# Fitting a Helical Minibinder to a MarR Family Regulator

The binding site on this MarR family transcriptional regulator from Actinomycetes poses a problem of mixed chemistry. Its helices and loops display hydrocarbon side chains alongside charged and polar groups, and a binder must cover the former without leaving the latter cut off from both water and bonding partners.

Target sequence: MDLAYELHDLVRTLDREAERMLRPLNLTYNRYLALEIVGEHPGVSGAQLARALGITEASCSALVRRLIADGLAADLAQKGGGNVRRLHLTENGELLRGKASHALGGPFDDVVRRLGFDPLRLAQTIRSIHDELKNG

Starting minibinder, 93 residues: NEKEEKEERDERIRQMIIDFAEDLRDALEDILEKAEEAGASPEVIAILEAMIEVVSNQIEKFKNAPPEDLGPIFTYLEAVMNMYINLLKAALN

The two are predicted to dock like this:
């Protein structure tokens, strides 16, 4: 038995299950994550998005182009000098983001509590991080 | 001066994020140990191991990322953890 193969196969099965939950919304794994990142960080560049997703800039550019073509995102890129994308979600993009978040399951805190985390402390820490990132 | 204050604030935010991620990893490692002792299913074990791997990778990214990337990288971590936690919830039912 090859342990590395068994673990790799199990992780791929779990990734497929997550994509199955997203399929009714016509979302892949990376499209969903892109909606979350752009929605939380209006003005994020394509390069920043690629680095956060851990994909190439070419792959990210293709993903962004499809989001724009589908009316889910928009680009405020400036002309001249360079083609730095500045991305935000459209109203339809925000609606799809919300549906995807709901489809992926209930509140984080029920599972976290069962696992032994303090969900209130965790939520407060995440909130503090978001506040510092926004104000910084 | 203002430039030095911004750099100090950026580094405090970075350390705050790293501390959170390290605490999350430590908690997941403890949960994994307990799950293994209790004979949890291979699916539960694999999800916990994947979560730990993602958190570990994100800690290294937080250490090396320019300050403007900290937000997007943190959102990635949140979204991935939420997805895995919901898969874990399904596997426990």
């Amino acid at each position: 038995m090859d342990l590395a193969y068994e673990l790799h196969d199990l992780v791929r099965t779990l990734d497929r299950e997550a994509e199955r939950m997203l399929r009714p919304l016509n979302l892949t794994y990376n499209r969903y994550l892109a909606l979350e990142i752009v929605g939380e960080h209006p003005g994020v560049s394509g390069a920043q998005l690629a680095r956060a997703l851990g994909i190439t800039e070419a792959s990210c550019s293709a993903l962004v182009r499809r989001l724009i073509a589908d009316g889910l995102a928009a680009d405020l890129a400036q002309k001249g000098g360079g083609n730095v994308r500045r991305l935000h979600l459209t109203e339809n993009g925000e609606l799809l983001r919300g549906k995807a978040s709901h489809a992926l399951g209930g509140p984080f805190d029920d599972v976290v509590r069962r696992l032994g985390f303090d969900p209130l402390r965790l939520a407060q820490t995440i909130r503090s991080i978001h506040d510092e990132l926004k104000n910084g | 001066n203002e430039k030095e204050e911004k750099e100090e604030r950026d580094e405090r935010i970075r350390q705050m994020i790293i501390d959170f991620a390290e605490d999350l990893r430590d908690a997941l490692e403890d949960i994994l140990e307990k799950a293994e002792e209790a004979g949890a299913s291979p699916e539960v074990i694999a999800i916990l191991e994947a979560m730990i791997e993602v958190v570990s990778n994100q800690i290294e990214k937080f250490k090396n990322a320019p300050p403007e990337d900290l937000g997007p990288i943190f959102t990635y971590l949140e979204a991935v953890m939420n997805m895995y936690i919901n898969l874990l919830k399904a596997a426990l039912n």

All structures and effects on binding described here are computed, not measured. Each variant is made from the current lead, initially the starting design, and compared with it. Residues belong to the binder unless assigned to the target.

## 1. Position 9

The change p.Arg9Lys is predicted to be tolerated, with no real gain, and is not kept. In helix 1, Arg9 forms a salt bridge and a hydrogen bond with target Glu132 and touches target Asn135. Lysine keeps the charge but only grazes these residues, suggesting that the bonds contribute little.

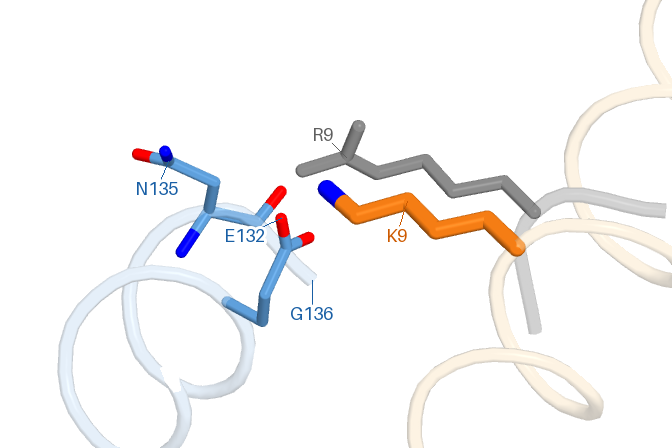
The p.Arg9Lys site, with the old side chain gray, the new one orange, and target Glu132, Asn135 and Gly136 blue. Each close-up shows one of several predicted models, with close polar atoms joined by dashes; the text follows the consensus of the predictions, so the two can differ.

## 2. Position 69

With p.Asp69Arg, the design comes out far behind in the prediction. Asp69, in helix 3, forms a salt bridge with target Arg51. Reversing its charge plausibly turns attraction into repulsion, although the variant cannot be placed reliably on the target.

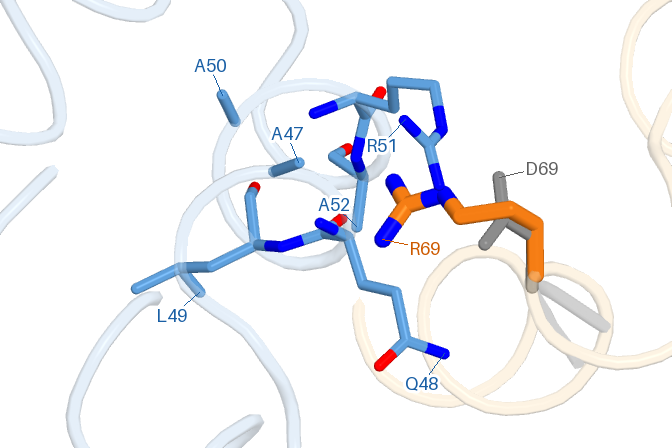
The p.Asp69Arg variant laid onto the earlier design's pose, near target Gln48, Arg51 and Ala52.

## 3. Position 72

The change p.Pro72Ile is expected to reduce affinity. Early in helix 3, Pro72 rests against target Ile37 and His41. Branched isoleucine may fit less well than the compact ring, but its modelled position is uncertain.

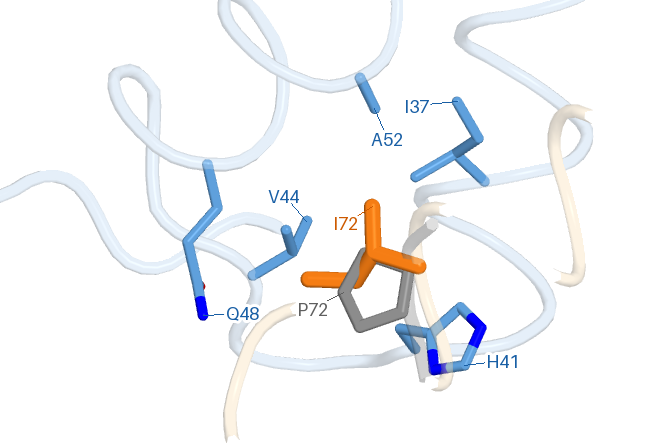
The p.Pro72Ile site beside target Ile37, His41 and Val44.

## 4. Position 75

By the model, p.Thr75Tyr makes the design far less likely to bind. Thr75 in helix 3 lies against target Glu36 and Ile37 and hydrogen-bonds to target His41. Tyrosine may be too long to reproduce that bond, though no dependable arrangement emerges to confirm this.

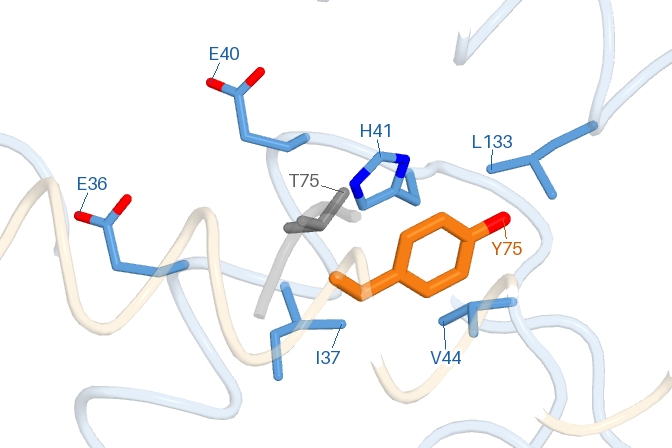
The p.Thr75Tyr site with target Glu36, Ile37, Glu40 and His41.

## 5. Position 74

The variant p.Phe74Asn comes out about level in the prediction, so the current lead stands. Phe74 in helix 3 contacts target Ile129 and His130, whereas asparagine merely brushes target Gly116 and Phe117. The binder shifts, losing Arg9 interactions but gaining contacts through Phe20, Ile31 and Met83, which may compensate.

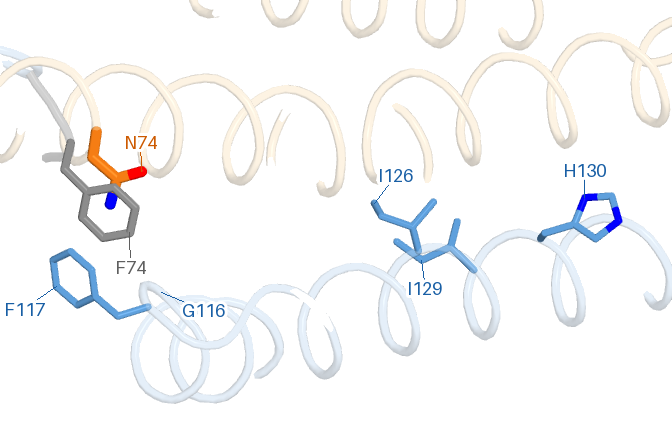
The p.Phe74Asn site with target Gly116, Phe117, Ile129 and His130.

## 6. Position 72

The change p.Pro72Leu is predicted to be damaging. It removes the ring that meets target Ile37 and His41, and the resulting complex is again uncertain. Since isoleucine also falls behind, proline's shape or backbone constraint may matter more than hydrophobicity.

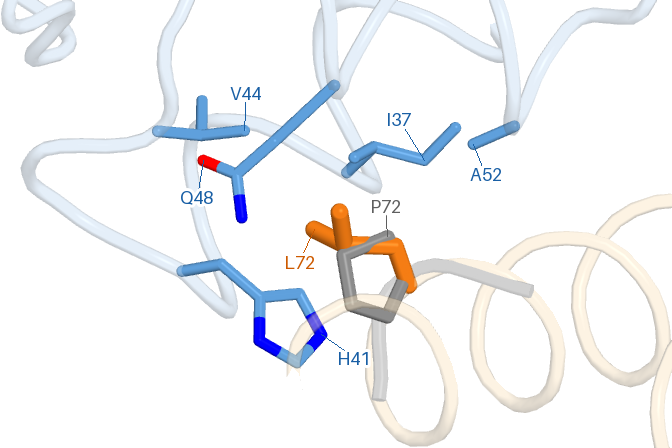
The p.Pro72Leu site beside target Ile37, His41 and Val44.

## 7. Position 82

The change p.Asn82Ile is expected to enhance affinity greatly, and this variant becomes the current lead. Asn82 in helix 3 scarcely reaches target Tyr32 and Phe108, while isoleucine settles against target Leu104 and Phe108. Ala79, Met83 and Tyr84 also gain contacts, although Arg9 loses its bonds. Matching a nonpolar patch with a nonpolar side chain probably explains the advantage.

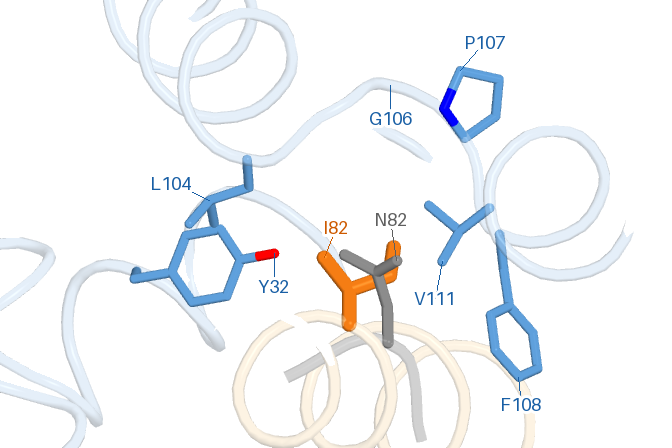
The p.Asn82Ile site among target Tyr32, Leu104 and Phe108.

## 8. Positions 16 and 78

Together, p.Met16Glu/p.Glu78Leu are predicted to be severely damaging. Met16 in helix 1 covers target Ser128, Ile129 and Glu132; glutamate instead brings a like charge near that acidic residue. In helix 3, Leu78 touches target Ile126 but cannot make Glu78's hydrogen bond to target His130. Either change, or both, could be responsible.

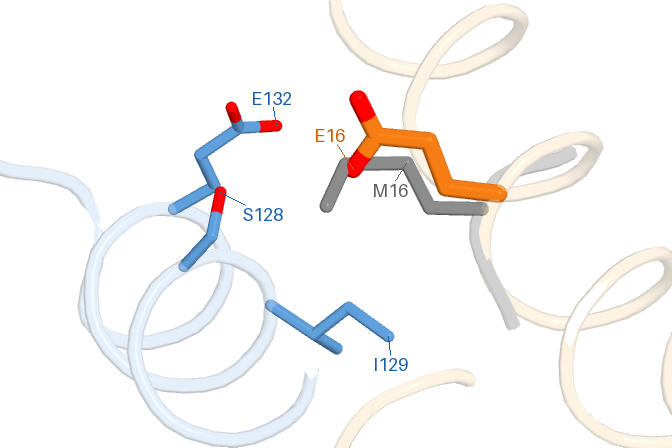
The p.Met16Glu site facing target Ser128, Ile129 and Glu132.

## 9. Position 53

The variant p.Glu53Phe comes out ahead in the prediction and becomes the current lead, retaining Ile82. From helix 2, Glu53 contacts only target Val11, but phenylalanine also reaches target Leu7 and His8. The broad, uncharged ring seems better suited to this largely nonpolar helical face.

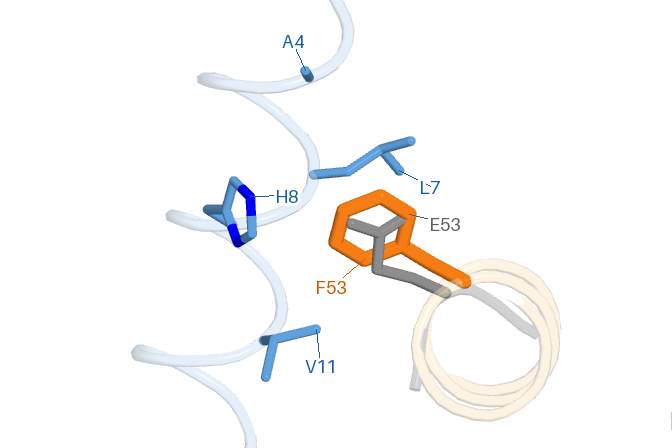
The p.Glu53Phe site alongside target Leu7, His8 and Val11.

## 10. Positions 23 and 82

A large loss of affinity is expected from p.Asp23Glu/p.Ile82Pro. Lengthening Asp23 in helix 1 forfeits its salt bridge with target Arg121. Pro82 keeps contact with target Phe108 but loses target Leu104. Lacking a backbone amide hydrogen, proline may also destabilize the middle of helix 3, though the two changes are not tested separately.

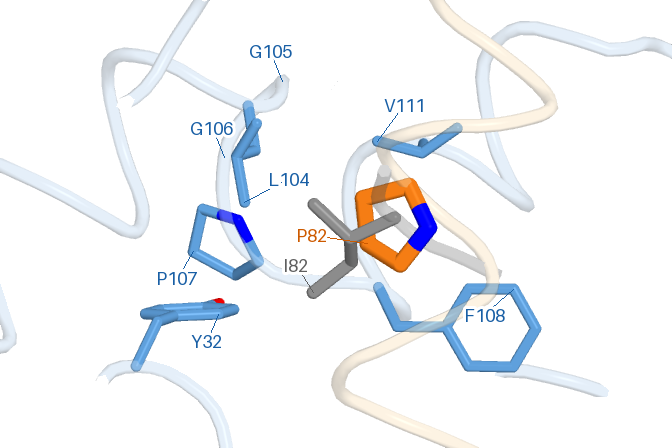
The p.Ile82Pro site near target Leu104 and Phe108.

## 11. Positions 83 and 85

The pair p.Met83Arg/p.Ile85Phe falls far behind in the prediction. Met83 in helix 3 nestles among target Ala18, Leu22, Tyr29, Tyr32 and Leu104. Arginine bonds to target Asp15 and Tyr29 but abandons much of that pocket. Phe85 extends Ile85's contacts with target Val111 and Leu115 to neighboring residues, while Ile82 loses target Leu104. The added interactions apparently fail to repay the disturbed packing.

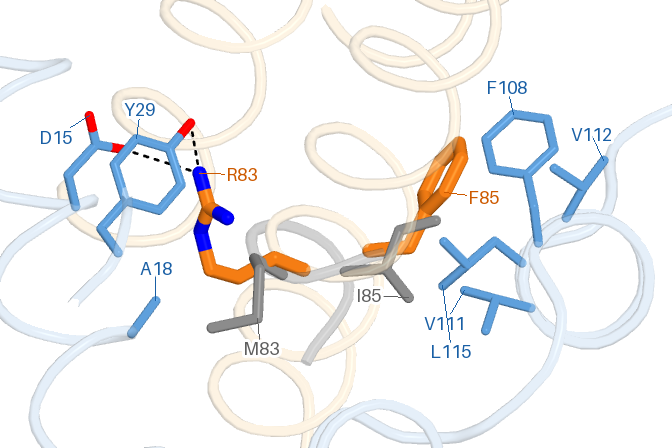
The p.Met83Arg/p.Ile85Phe sites with target Asp15, Tyr29, Phe108 and Val111.

## 12. Position 78

With p.Glu78Tyr, binding is far less likely, by the model. Glu78 touches target Phe108 and hydrogen-bonds to target His130; tyrosine exchanges both for contact with target Ile126. Leucine loses the same bond in variant 8, which suggests that this polar pairing matters.

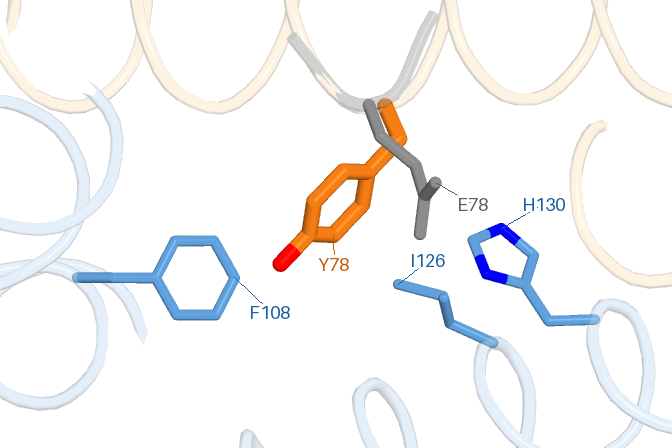
The p.Glu78Tyr site with target Phe108, Ile126 and His130.

## 13. Positions 46 and 89

The combination p.Ala46Ile/p.Lys89Ile is predicted to be roughly neutral and is not carried forward. Ile46 in helix 2 meets target Leu10, as alanine does. Lys89 in helix 3 has no steady partner, whereas isoleucine reaches target Leu115. The contacts do not explain why this extra packing brings no gain.

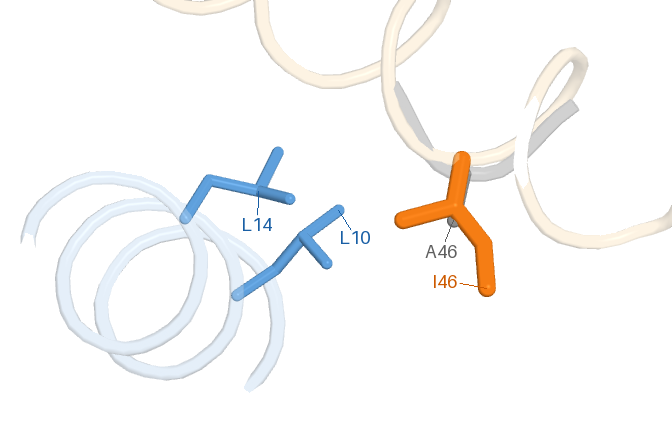
The p.Ala46Ile site beside target Leu10 and Leu14.

## 14. Position 75

Reduced affinity is expected for p.Thr75Asn. Asparagine touches target Ile37, Glu40 and His41 but lacks threonine's hydrogen bond to that histidine, and both it and Ala79 lose target Glu36. Taken with the tyrosine result, this suggests that polarity must come with suitable geometry.

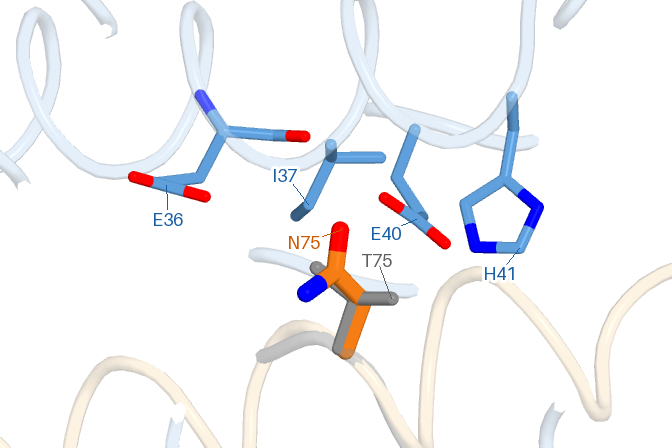
The p.Thr75Asn site with target Glu36, Ile37, Glu40 and His41.

## 15. Position 83

The change p.Met83Tyr is predicted to be highly damaging. Tyrosine keeps most of methionine's partners and hydrogen-bonds to the backbone of target Asp15 and Glu19, but loses target Leu104. Helix 2 also gives up contacts with target Leu10 and Val11, so the rigid ring may unsettle the wider fit.

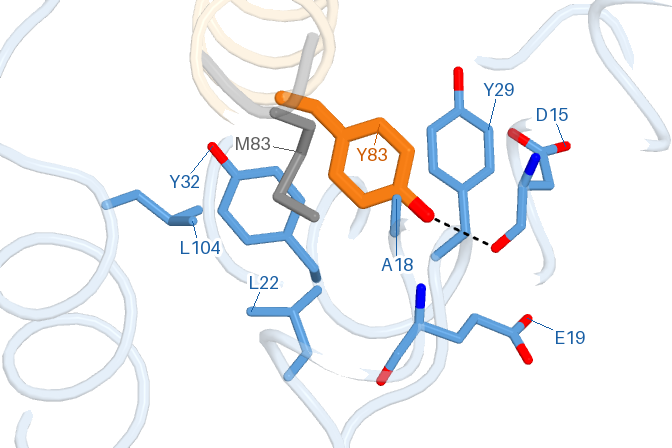
The p.Met83Tyr site among target Asp15, Glu19, Tyr29 and Leu104.

## 16. Positions 31 and 89

The variant p.Ile31Ala/p.Lys89Ala is more likely to bind, by the model, and becomes the current lead. In helix 1, residue 31 trades target Phe117 for target Leu115. Ala89 meets target Pro107, where lysine has no lasting contact. Ile17, Phe74 and Ile85 gain contacts, while Phe20, Glu78 and Met81 lose target Phe108. Smaller side chains may let the helices settle differently, but neither change can be credited alone.

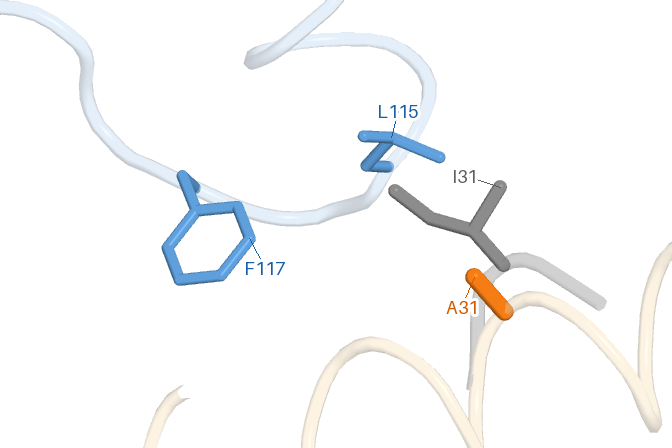
The p.Ile31Ala site beside target Leu115 and Phe117.

## 17. Positions 80 and 83

The prediction puts p.Val80Arg/p.Met83Phe far behind. In helix 3, Arg80 keeps valine's contact with target Leu33 and adds bonds to target Asp15 and Tyr29. Phe83 gains target Glu17 but loses target Leu22, Tyr29 and Tyr32. Poorer pocket filling or the cost of burying arginine could account for the result.

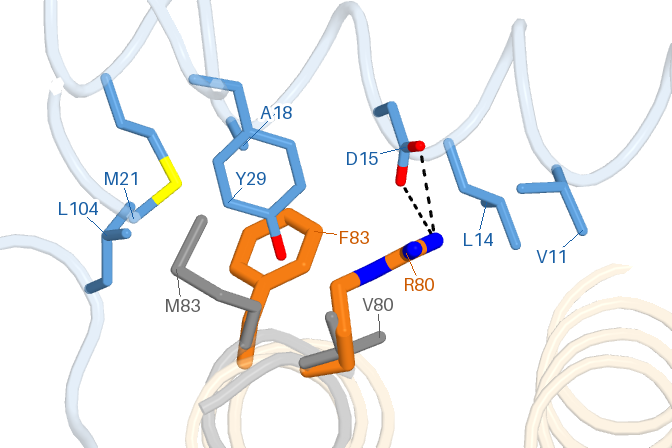
The p.Val80Arg/p.Met83Phe sites with target Asp15, Ala18, Tyr29 and Leu104.

## The resulting design

The best design carries p.Ile31Ala/p.Glu53Phe/p.Asn82Ile/p.Lys89Ala. It comes out far ahead of the start in the prediction, and its interface is modelled with confidence.

Final sequence: NEKEEKEERDERIRQMIIDFAEDLRDALEDALEKAEEAGASPEVIAILEAMIFVVSNQIEKFKNAPPEDLGPIFTYLEAVMIMYINLLAAALN

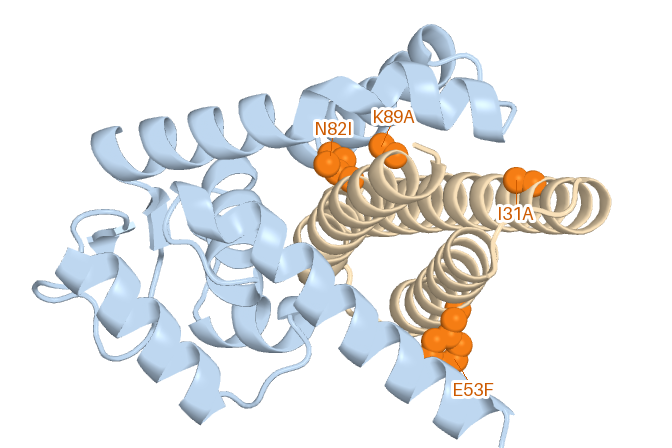
The whole final complex, with the target pale blue, the binder pale orange, and side chains that differ from the start as orange spheres.

The predictions favor an interface centered on helix 3, with nonpolar isoleucine at position 82 against target Leu104 and flexible methionine at 83 in the adjoining pocket. An aromatic ring at 53 adds coverage of target Leu7, His8 and Val11, and alanines at 31 and 89 are favored as a pair. Compact proline is preferred at 72, as are three polar pairings: Asp69 with target Arg51, Thr75 with target His41, and Glu78 with target His130. Positions 9 and 74 appear more permissive.

The same predictions argue against reversing the charge at 69, enlarging 72 or 75, and placing tyrosine at 78 or 83. On the weaker evidence of paired changes, they also discourage an acid at 16, proline at 82, and arginine at 80 or 83. Overall, they favor nonpolar side chains that fit the target's nonpolar patches while preserving the polar bonds of helix 3.